Biochemist: The target is the UPF0102 protein GXP06_00225 from Alphaproteobacteria.

Target sequence: MSRANLGAKRRAEAAGRRGELLAGLILSLKGFTIIARRFKAPGGEIDLVAKRGRLLIFVEVKARASLNDALEAVGYANQRRVSDAASMFLAHHPRLAHCDMRYDIIAVSGWRWRHITSAWLDDD

Starting minibinder: MPPFEMLELLEELLEVTGNEKALKFFEEQSKKAFAFLEKNPDDDEAVPKEFKKRVLAVLDILIKDE

This is the structural model for those sequences.
């Protein structure tokens, strides 16, 4: 029986939720309105969708035990899966199609964060 | 700018964290933010600034206690 594994799993889930809440708060403090949290589509998901004026951002949150680990995880982000989910999100929200779009990553560890704007670009 | 959303996100963050000192301080700061709104209901510049100020003060307590 892995009661130690159960405790570690619960702590990881709590840390992940804290990281996403902190990321949402950071965006809100920067003037963004949170449009969606944990949007899921076939083939992908987006941790946060937020809007500020005409700017619509699709945000991936990387929460890890250290900021270095979170920043390393940035290099492994699956751009195609996030872009596919963003396309599905826009299909459900055609009023947002006029927005300028950006893909961001927020790396989080405890109460430390790094907001990386324009983490990747859509291909023409 | 959604000042209420900032407070809701902060409250959820405090609940996940379990920091009772920060939660009590949040309740005080939230009351002050809503009192300011009540006295300045149409001030689209000052109200978001007041709410942001209070949110940052609570967040600072969280960071220092952790």
């Amino acid at each position: 029986m892995s009661r130690a594994n159960l405790g570690a799993k619960r702590r990881a889930e709590a840390a992940g939720r804290r990281g996403e809440l902190l990321a949402g708060l950071i965006l809100s403090l920067k003037g963004f309105t949170i449009i969606a949290r944990r949007f899921k589509a076939p083939g992908g998901e987006i941790d946060l969708v937020a809007k500020r004026g005409r700017l619509l951002i699709f945000v991936e949150v990387k929460a890890r035990a250290s900021l270095n680990d979170a920043l390393e995880a940035v290099g492994y982000a699956n751009q195609r899966r996030v872009s596919d989910a963003a396309s599905m999100f826009l299909a459900h929200h055609p009023r947002l199609a006029h927005c300028d779009m950006r893909y961001d990553i927020i790396a989080v560890s405890g109460w430390r964060w790094r907001h990386i704007t324009s983490a990747w670009l859509d291909d023409d | 700018m959604p000042p209420f959303e900032m407070l809701e996100l902060l409250e959820e963050l405090l609940e996940v964290t379990g920091n009772e000192k920060a939660l009590k301080f949040f309740e005080e700061q939230s009351k002050k933010a809503f009192a300011f709104l009540e006295k300045n209901p149409d001030d689209d510049e000052a109200v978001p600034k007041e709410f942001k100020k209070r949110v940052l003060a609570v967040l600072d307590i969280l960071i220092k206690d952790e």

Structural biologist: All the structures and binding effects here are computed predictions, not laboratory measurements.

Biochemist: In the binder's first helix, L9 lies against the target's G24 and L25. Is L9M predicted to be favourable or unfavourable for binding?

Structural biologist: Unfavourable. Methionine keeps those contacts and reaches the target's I34, and the binder's E66 gains a salt bridge to the target's R18, but the binder's L10 loses touch with L25. A flexible chain may fill this spot less firmly than leucine. L9 stays.

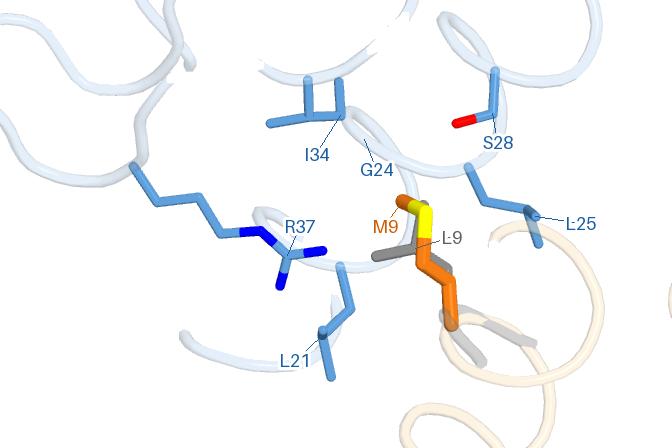
L9M near the target's G24, L25 and I34, with the old side chain gray, the new one orange and target residues blue. These views use one predicted model apiece and draw its polar contacts as dashes; a bond that most other predictions lack is treated as absent in the text.

Biochemist: P48, in the binder's third helix, has no stable contact with the target. Is weaker binding predicted with P48F?

Structural biologist: No, better binding is predicted. Phenylalanine rests on the target's loop residue G31, where the absence of a side chain leaves backbone exposed. That contact may help, as may removing a proline from a helix. This becomes the best design so far.

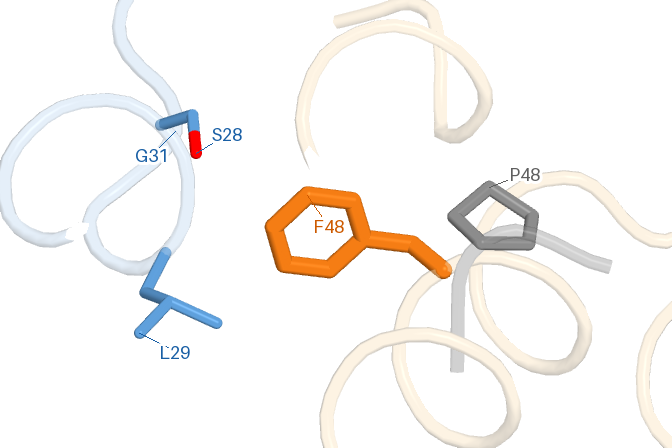
P48F with the target's S28, L29 and G31.

Biochemist: The binder's E5 and K52 touch the target's I34 and L29 respectively, each hydrogen bonding to backbone, while L13 nestles among the target's R18, L21, L22 and W111. Should we expect E5R, L13Y and K52Y together to improve binding?

Structural biologist: No, expect a steep decline. The model cannot place this binder reliably, so there are no new contacts to interpret, and this design alone cannot tell us which substitution is responsible.

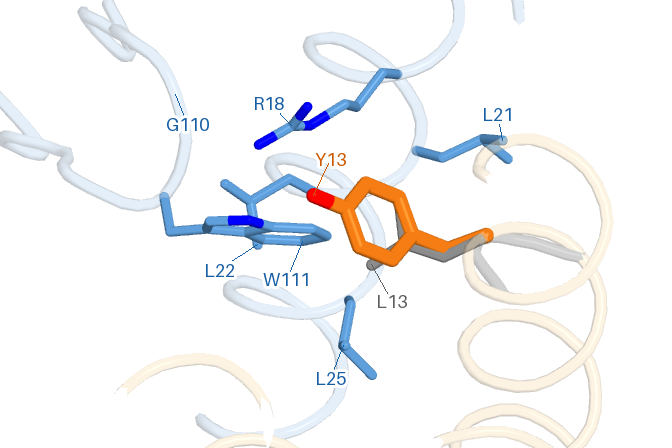
L13Y overlaid on the earlier design's pose, near the target's R18, L21, L22 and W111.

Biochemist: What does L13Y alone, in that same pocket, do to predicted affinity?

Structural biologist: It reduces it greatly. Tyrosine still meets the target's R18, L21 and L22 but loses W111, and a new contact from the binder's T17 to R18 does not compensate. The pocket probably suits leucine better than a long ring with a polar tip. This substitution could by itself explain the previous decline.

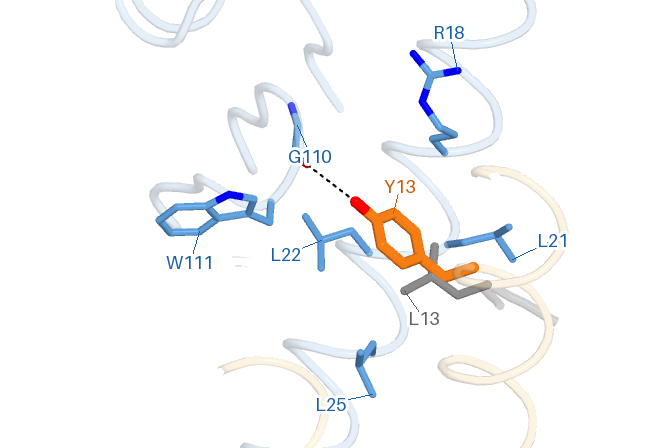
L13Y among the target's R18, L21, L22 and W111.

Biochemist: The binder's F48 rests on the target's G31. Relative to the best design so far, is F48R modelled as tighter or looser?

Structural biologist: Neither; the two are about level. Arginine only grazes the target's S28 and G31, so the ring seems dispensable, and the earlier gain may owe more to losing proline. We keep F48.

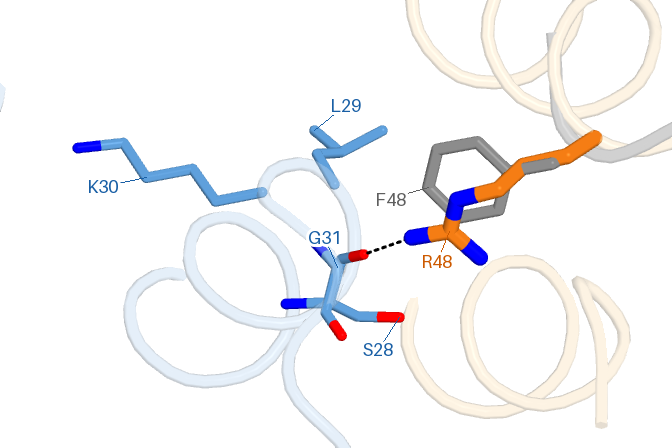
F48R beside the target's S28, L29, K30 and G31.

Biochemist: M1, at the binder's tip, touches the target's T33. Does the prediction count M1L as favourable or unfavourable?

Structural biologist: It looks neutral. Leucine makes no lasting contact, while the binder's E5 picks up T33 and its T17 meets the target's R18. The terminal side chain probably contributes little, and M1 stays for now.

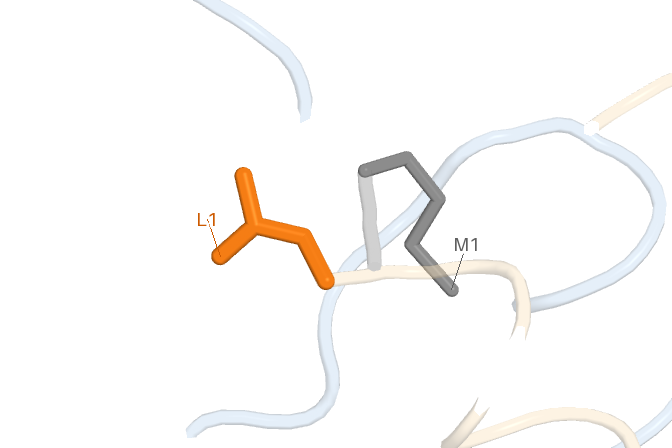
M1L with the old binder overlaid on the new pose and no target residue close enough to draw.

Biochemist: The binder's E5 hydrogen bonds to the backbone of the target's I34, M6 touches the target's L29, and A57 has no regular partner. Would weaker binding be expected from E5Q, M6A and A57I?

Structural biologist: No, comparable binding is expected. Q5 preserves the hydrogen bond and touches the target's T33 and I34, A6 just brushes L25 and S28, and I57 stays clear. Unless effects cancel, neither the charge at position 5 nor the bulk at 6 is essential. None is carried forward.

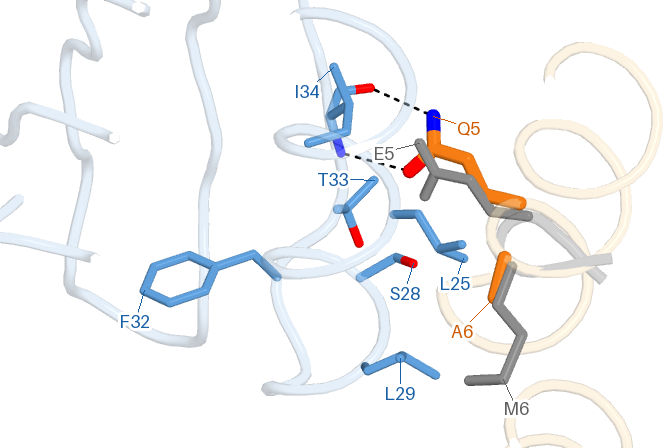
E5Q and M6A near the target's L25, S28, L29, T33 and I34.

Biochemist: The binder's E12 forms salt bridges with the target's R17 and R37 and touches L21. K52 contacts the target's L29, backbone included, and E66 lies on its W111. If we introduce E12L, K52L and E66W, should we expect improvement?

Structural biologist: No, expect a large decline, with no trustworthy binding arrangement. Swapping charged residues for hydrophobic ones removes the salt bridges and may crowd the edge of the interface, but their effects cannot be separated.

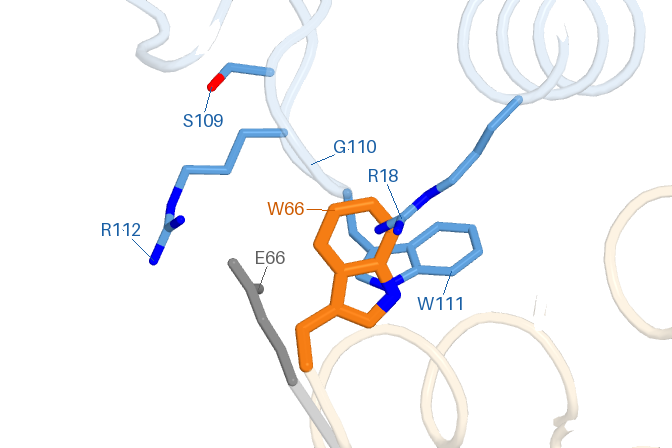
E66W overlaid on the earlier design's pose, near the target's R18, G110 and W111.

Biochemist: Back to the binder's L13, among the target's R18, L21, L22 and W111. What does L13K do to computed affinity?

Structural biologist: It reduces it sharply, and the binder's position becomes uncertain. Lysine would put a positive charge in a largely hydrophobic pocket beside an arginine, which is probably costly. L13 stays.

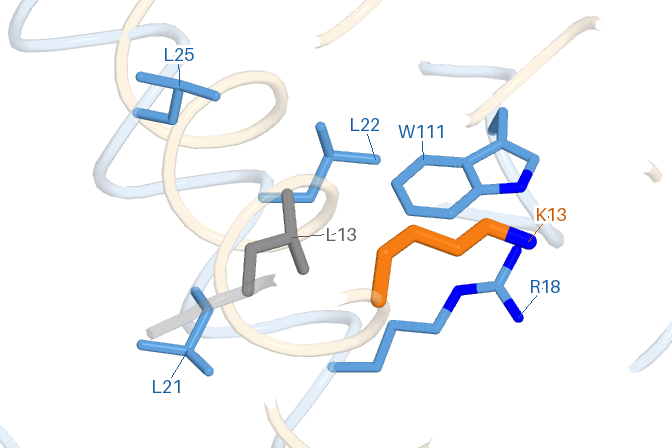
L13K overlaid on the earlier design's pose, among the target's R18, L21, L22 and W111.

Biochemist: The binder's L9 covers the target's G24 and L25. Is L9V predicted to bind more tightly or more loosely?

Structural biologist: More loosely. Valine keeps L25 but no longer reaches G24. A glycine leaves a hollow in the surface of a helix, and valine is probably too short to fill it. It is also a poorer helix former than leucine.

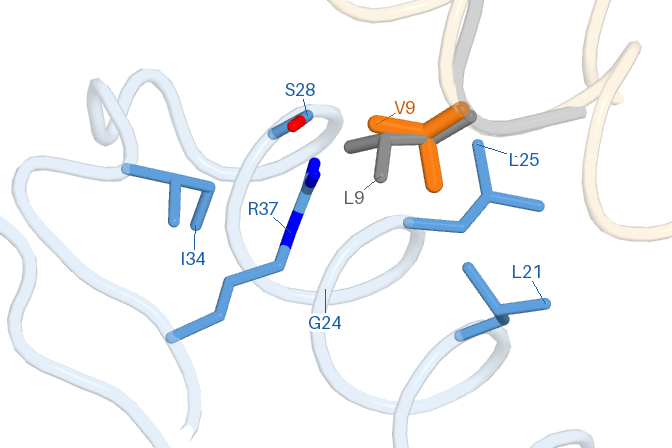
L9V facing the target's L21, G24 and L25.

Biochemist: The binder's E5 bonds to the target's I34, L13 fills the pocket by L21 and L22, and E66 touches W111. Are E5R, L13V and E66Q together computed to be favourable or unfavourable?

Structural biologist: Strongly unfavourable, and no dependable complex emerges. Given the other results at position 13, I suspect valine underfills the pocket, but the other substitutions could contribute.

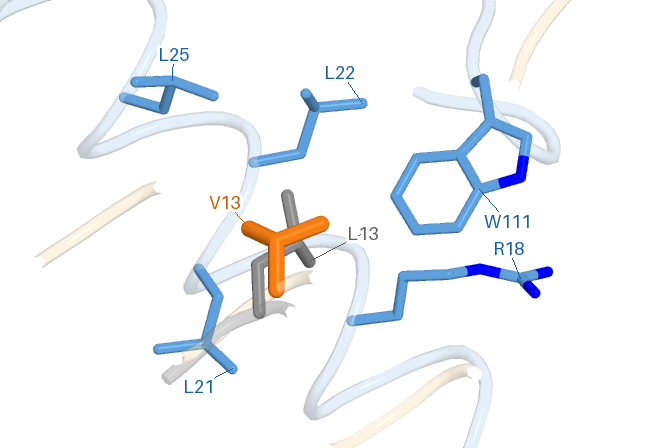
L13V with the target's R18, L21, L22 and W111.

Biochemist: The binder's M1 touches the target's T33, E5 bonds to I34, and L9 covers G24 and L25. Is weaker binding predicted for M1S, E5S and L9F together?

Structural biologist: No, the prediction is for better binding. F9 keeps G24 and L25 and extends to the target's L21, I34, R37 and L48, spanning helix and strands. S5 retains the backbone hydrogen bond, and S1 only skims T33. The binder's P2 gains the target's G31 and F32, while its V55 loses L25.

A broad, rigid ring plausibly fills this hollow where methionine and valine fall short, although the serines may share the credit. All three substitutions enter the best design so far.

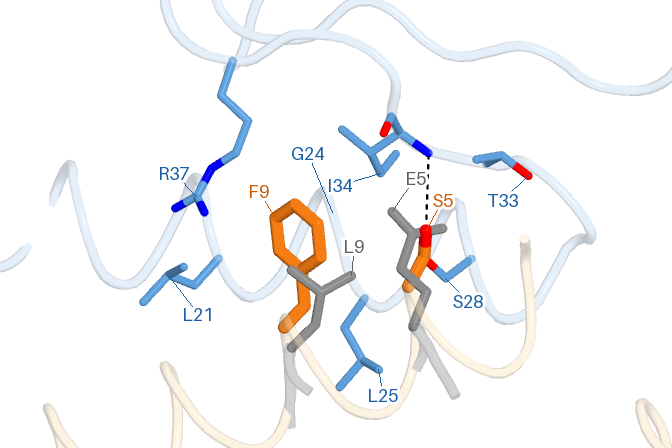
L9F and E5S with the target's L21, G24, L25, T33, I34 and R37.

Biochemist: The binder's E12 pairs with the target's R17 and R37 and touches L21, E20 has no steady partner, and E66 lies on W111. Should we expect E12A, E20K and E66S to improve it?

Structural biologist: No, expect no meaningful change. A12 loses the salt bridges but keeps L21, K20 stays off the target, and S66 adds a hydrogen bond to W111. Exposed salt bridges often yield little because water competes for the charges, which may apply here. These substitutions are set aside.

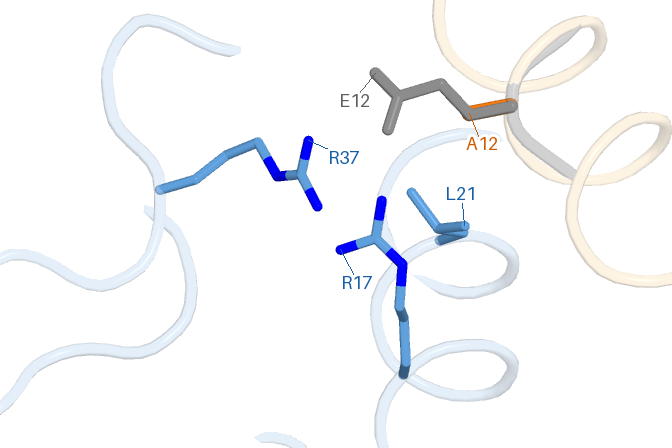
E12A near the target's R17, L21 and R37.

Biochemist: S30, in the binder's second helix, makes no consistent target contact. What does S30A do to predicted affinity?

Structural biologist: It leaves it about the same. Alanine suits helices, but it does not engage the target either, so S30 stays.

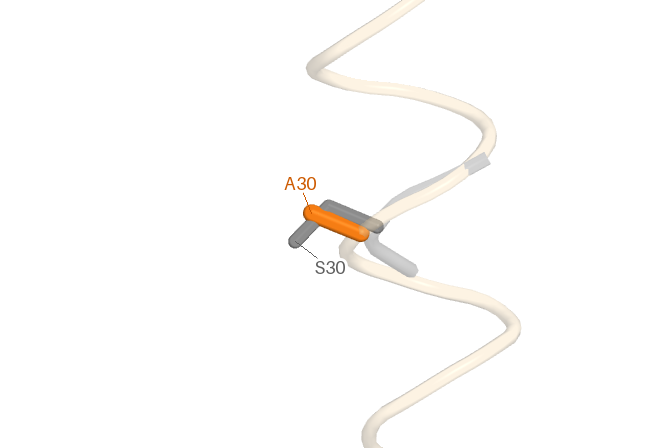
S30A, with no target residue close enough to draw.

Biochemist: Take the binder's E12 again, with its arginine partners, plus F34, away from the interface, and K52, on the target's L29. Is the design with E12A, F34K and K52H modelled as tighter or looser?

Structural biologist: Neither; it roughly matches the best design so far, which we keep. A12 still touches the target's L21, H52 still touches L29, and K34 finds no partner. Again the salt bridges of E12 look expendable.

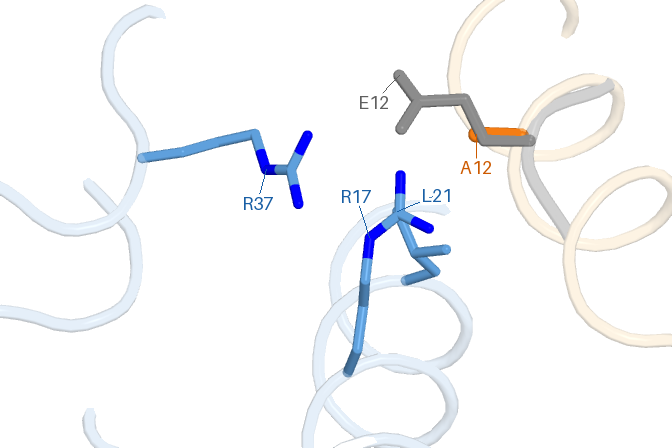
E12A with the target's R17, L21 and R37.

Biochemist: The binder's E11 lies in the first helix without a stable target contact. Is E11K predicted to be favourable or unfavourable?

Structural biologist: Neither; it looks neutral and is not adopted. Lysine also stays clear of the target, so the reversed charge is probably just bathed in solvent.

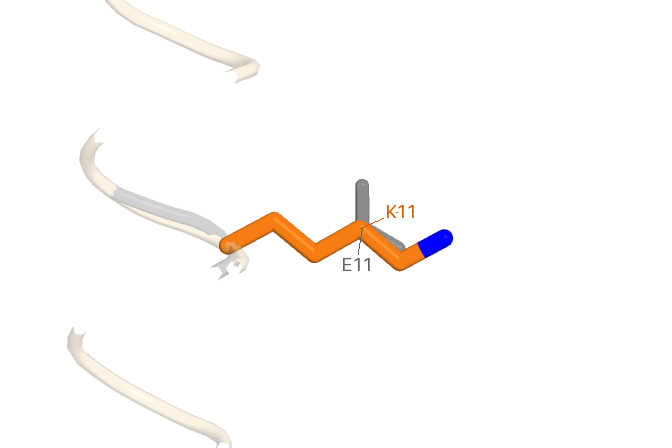
E11K, with no target residue near enough to draw.

Biochemist: The binder's M6, K52 and L56 all meet the target's L29, and M6 also touches S28. Would weaker binding be expected from M6W, K52V and L56Y?

Structural biologist: Yes, much weaker binding is predicted, and the model settles on no convincing placement. Two large rings may overcrowd the space around L29, though no single substitution can be blamed.

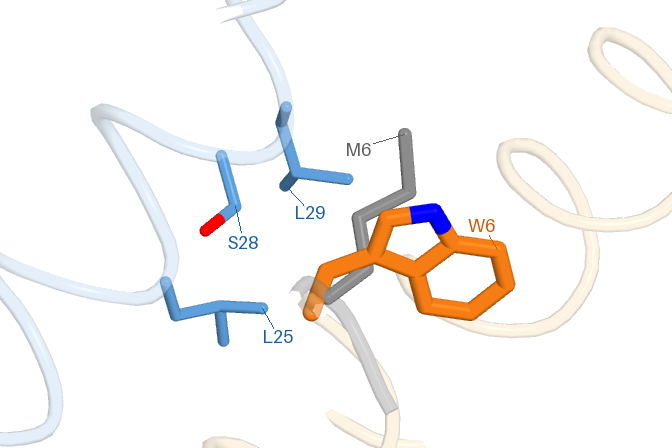
M6W beside the target's L25, S28 and L29.

Biochemist: The binder's P2 sits on the target's G31 and F32, L13 in the pocket by W111, and L56 on L29. Should we expect improvement from P2M, L13K and L56F?

Structural biologist: No, expect a severe decline, again without a reliable complex. L13K has that effect alone in an earlier design, so we learn little about the other two.

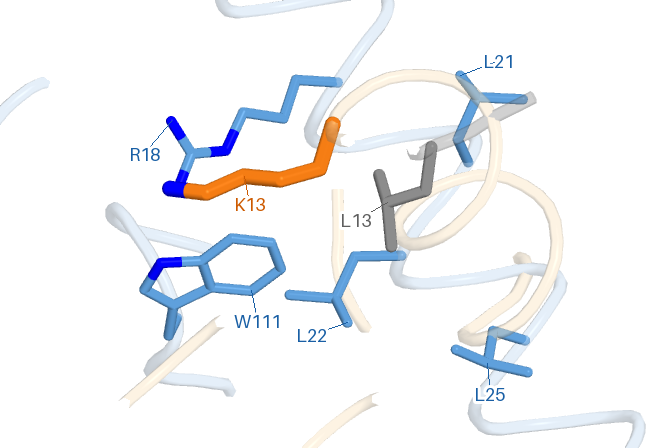
L13K overlaid on the earlier design's pose, near the target's R18, L21, L22 and W111.

Biochemist: The binder's K52 leans on the target's L29. What does K52D do to computed affinity?

Structural biologist: It leaves it essentially unchanged. Aspartate scarcely reaches L29, but the binder's F48 now touches that residue, perhaps compensating. The positive charge seems unnecessary, though with nothing gained K52 stays.

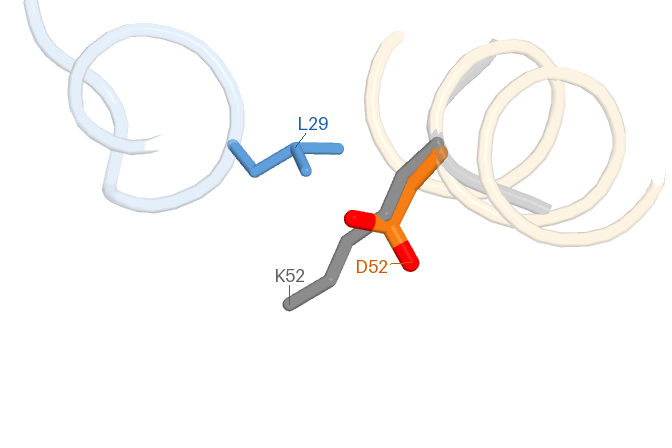
K52D next to the target's L29.

Biochemist: Which design comes out best overall?

Structural biologist: The one carrying M1S, E5S, L9F and P48F. It is predicted to bind far better than the starting design, and its interface is modelled with confidence.

Final sequence: SPPFSMLEFLEELLEVTGNEKALKFFEEQSKKAFAFLEKNPDDDEAVFKEFKKRVLAVLDILIKDE

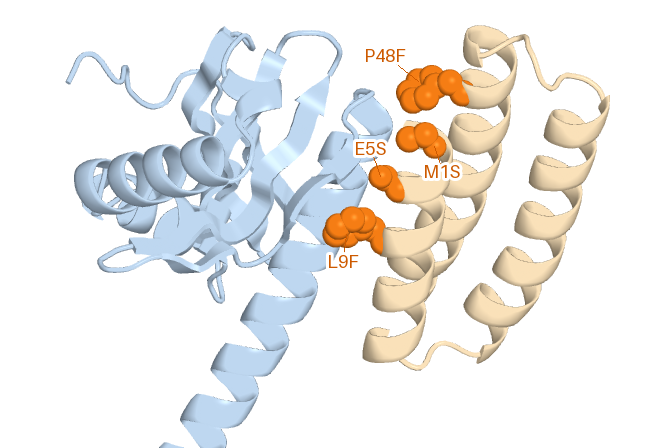
The whole final complex, with the target pale blue, the binder pale orange and the side chains that differ from the start as orange spheres.

Biochemist: So what does this target want from a binder?

Structural biologist: The predictions favour well-fitted hydrophobic side chains along the target helix that runs through L21, G24, L25 and L29. Binder position 13 wants leucine in the pocket formed by the target's R18, L21, L22 and W111. At position 9, the best design has phenylalanine reaching across the target's G24 to I34 and L48, accompanied by serines at 1 and 5. Position 5 can bond to the target's I34 backbone as serine, glutamate or glutamine.

The binder's third helix adds support, with V55 and L56 on the target's L29, and L59, L62 and I63 on its W111, though none of these is tested alone. At binder position 48, phenylalanine is favoured over proline, and arginine does about as well. The charges at 11, 12, 52 and 66 appear negotiable.

The predictions argue against tyrosine or lysine at 13, probably valine there too, and methionine or valine at 9. They also suggest caution over crowding the target's L29 with large rings or making several charged edge positions hydrophobic at once, although that evidence comes only from combined substitutions.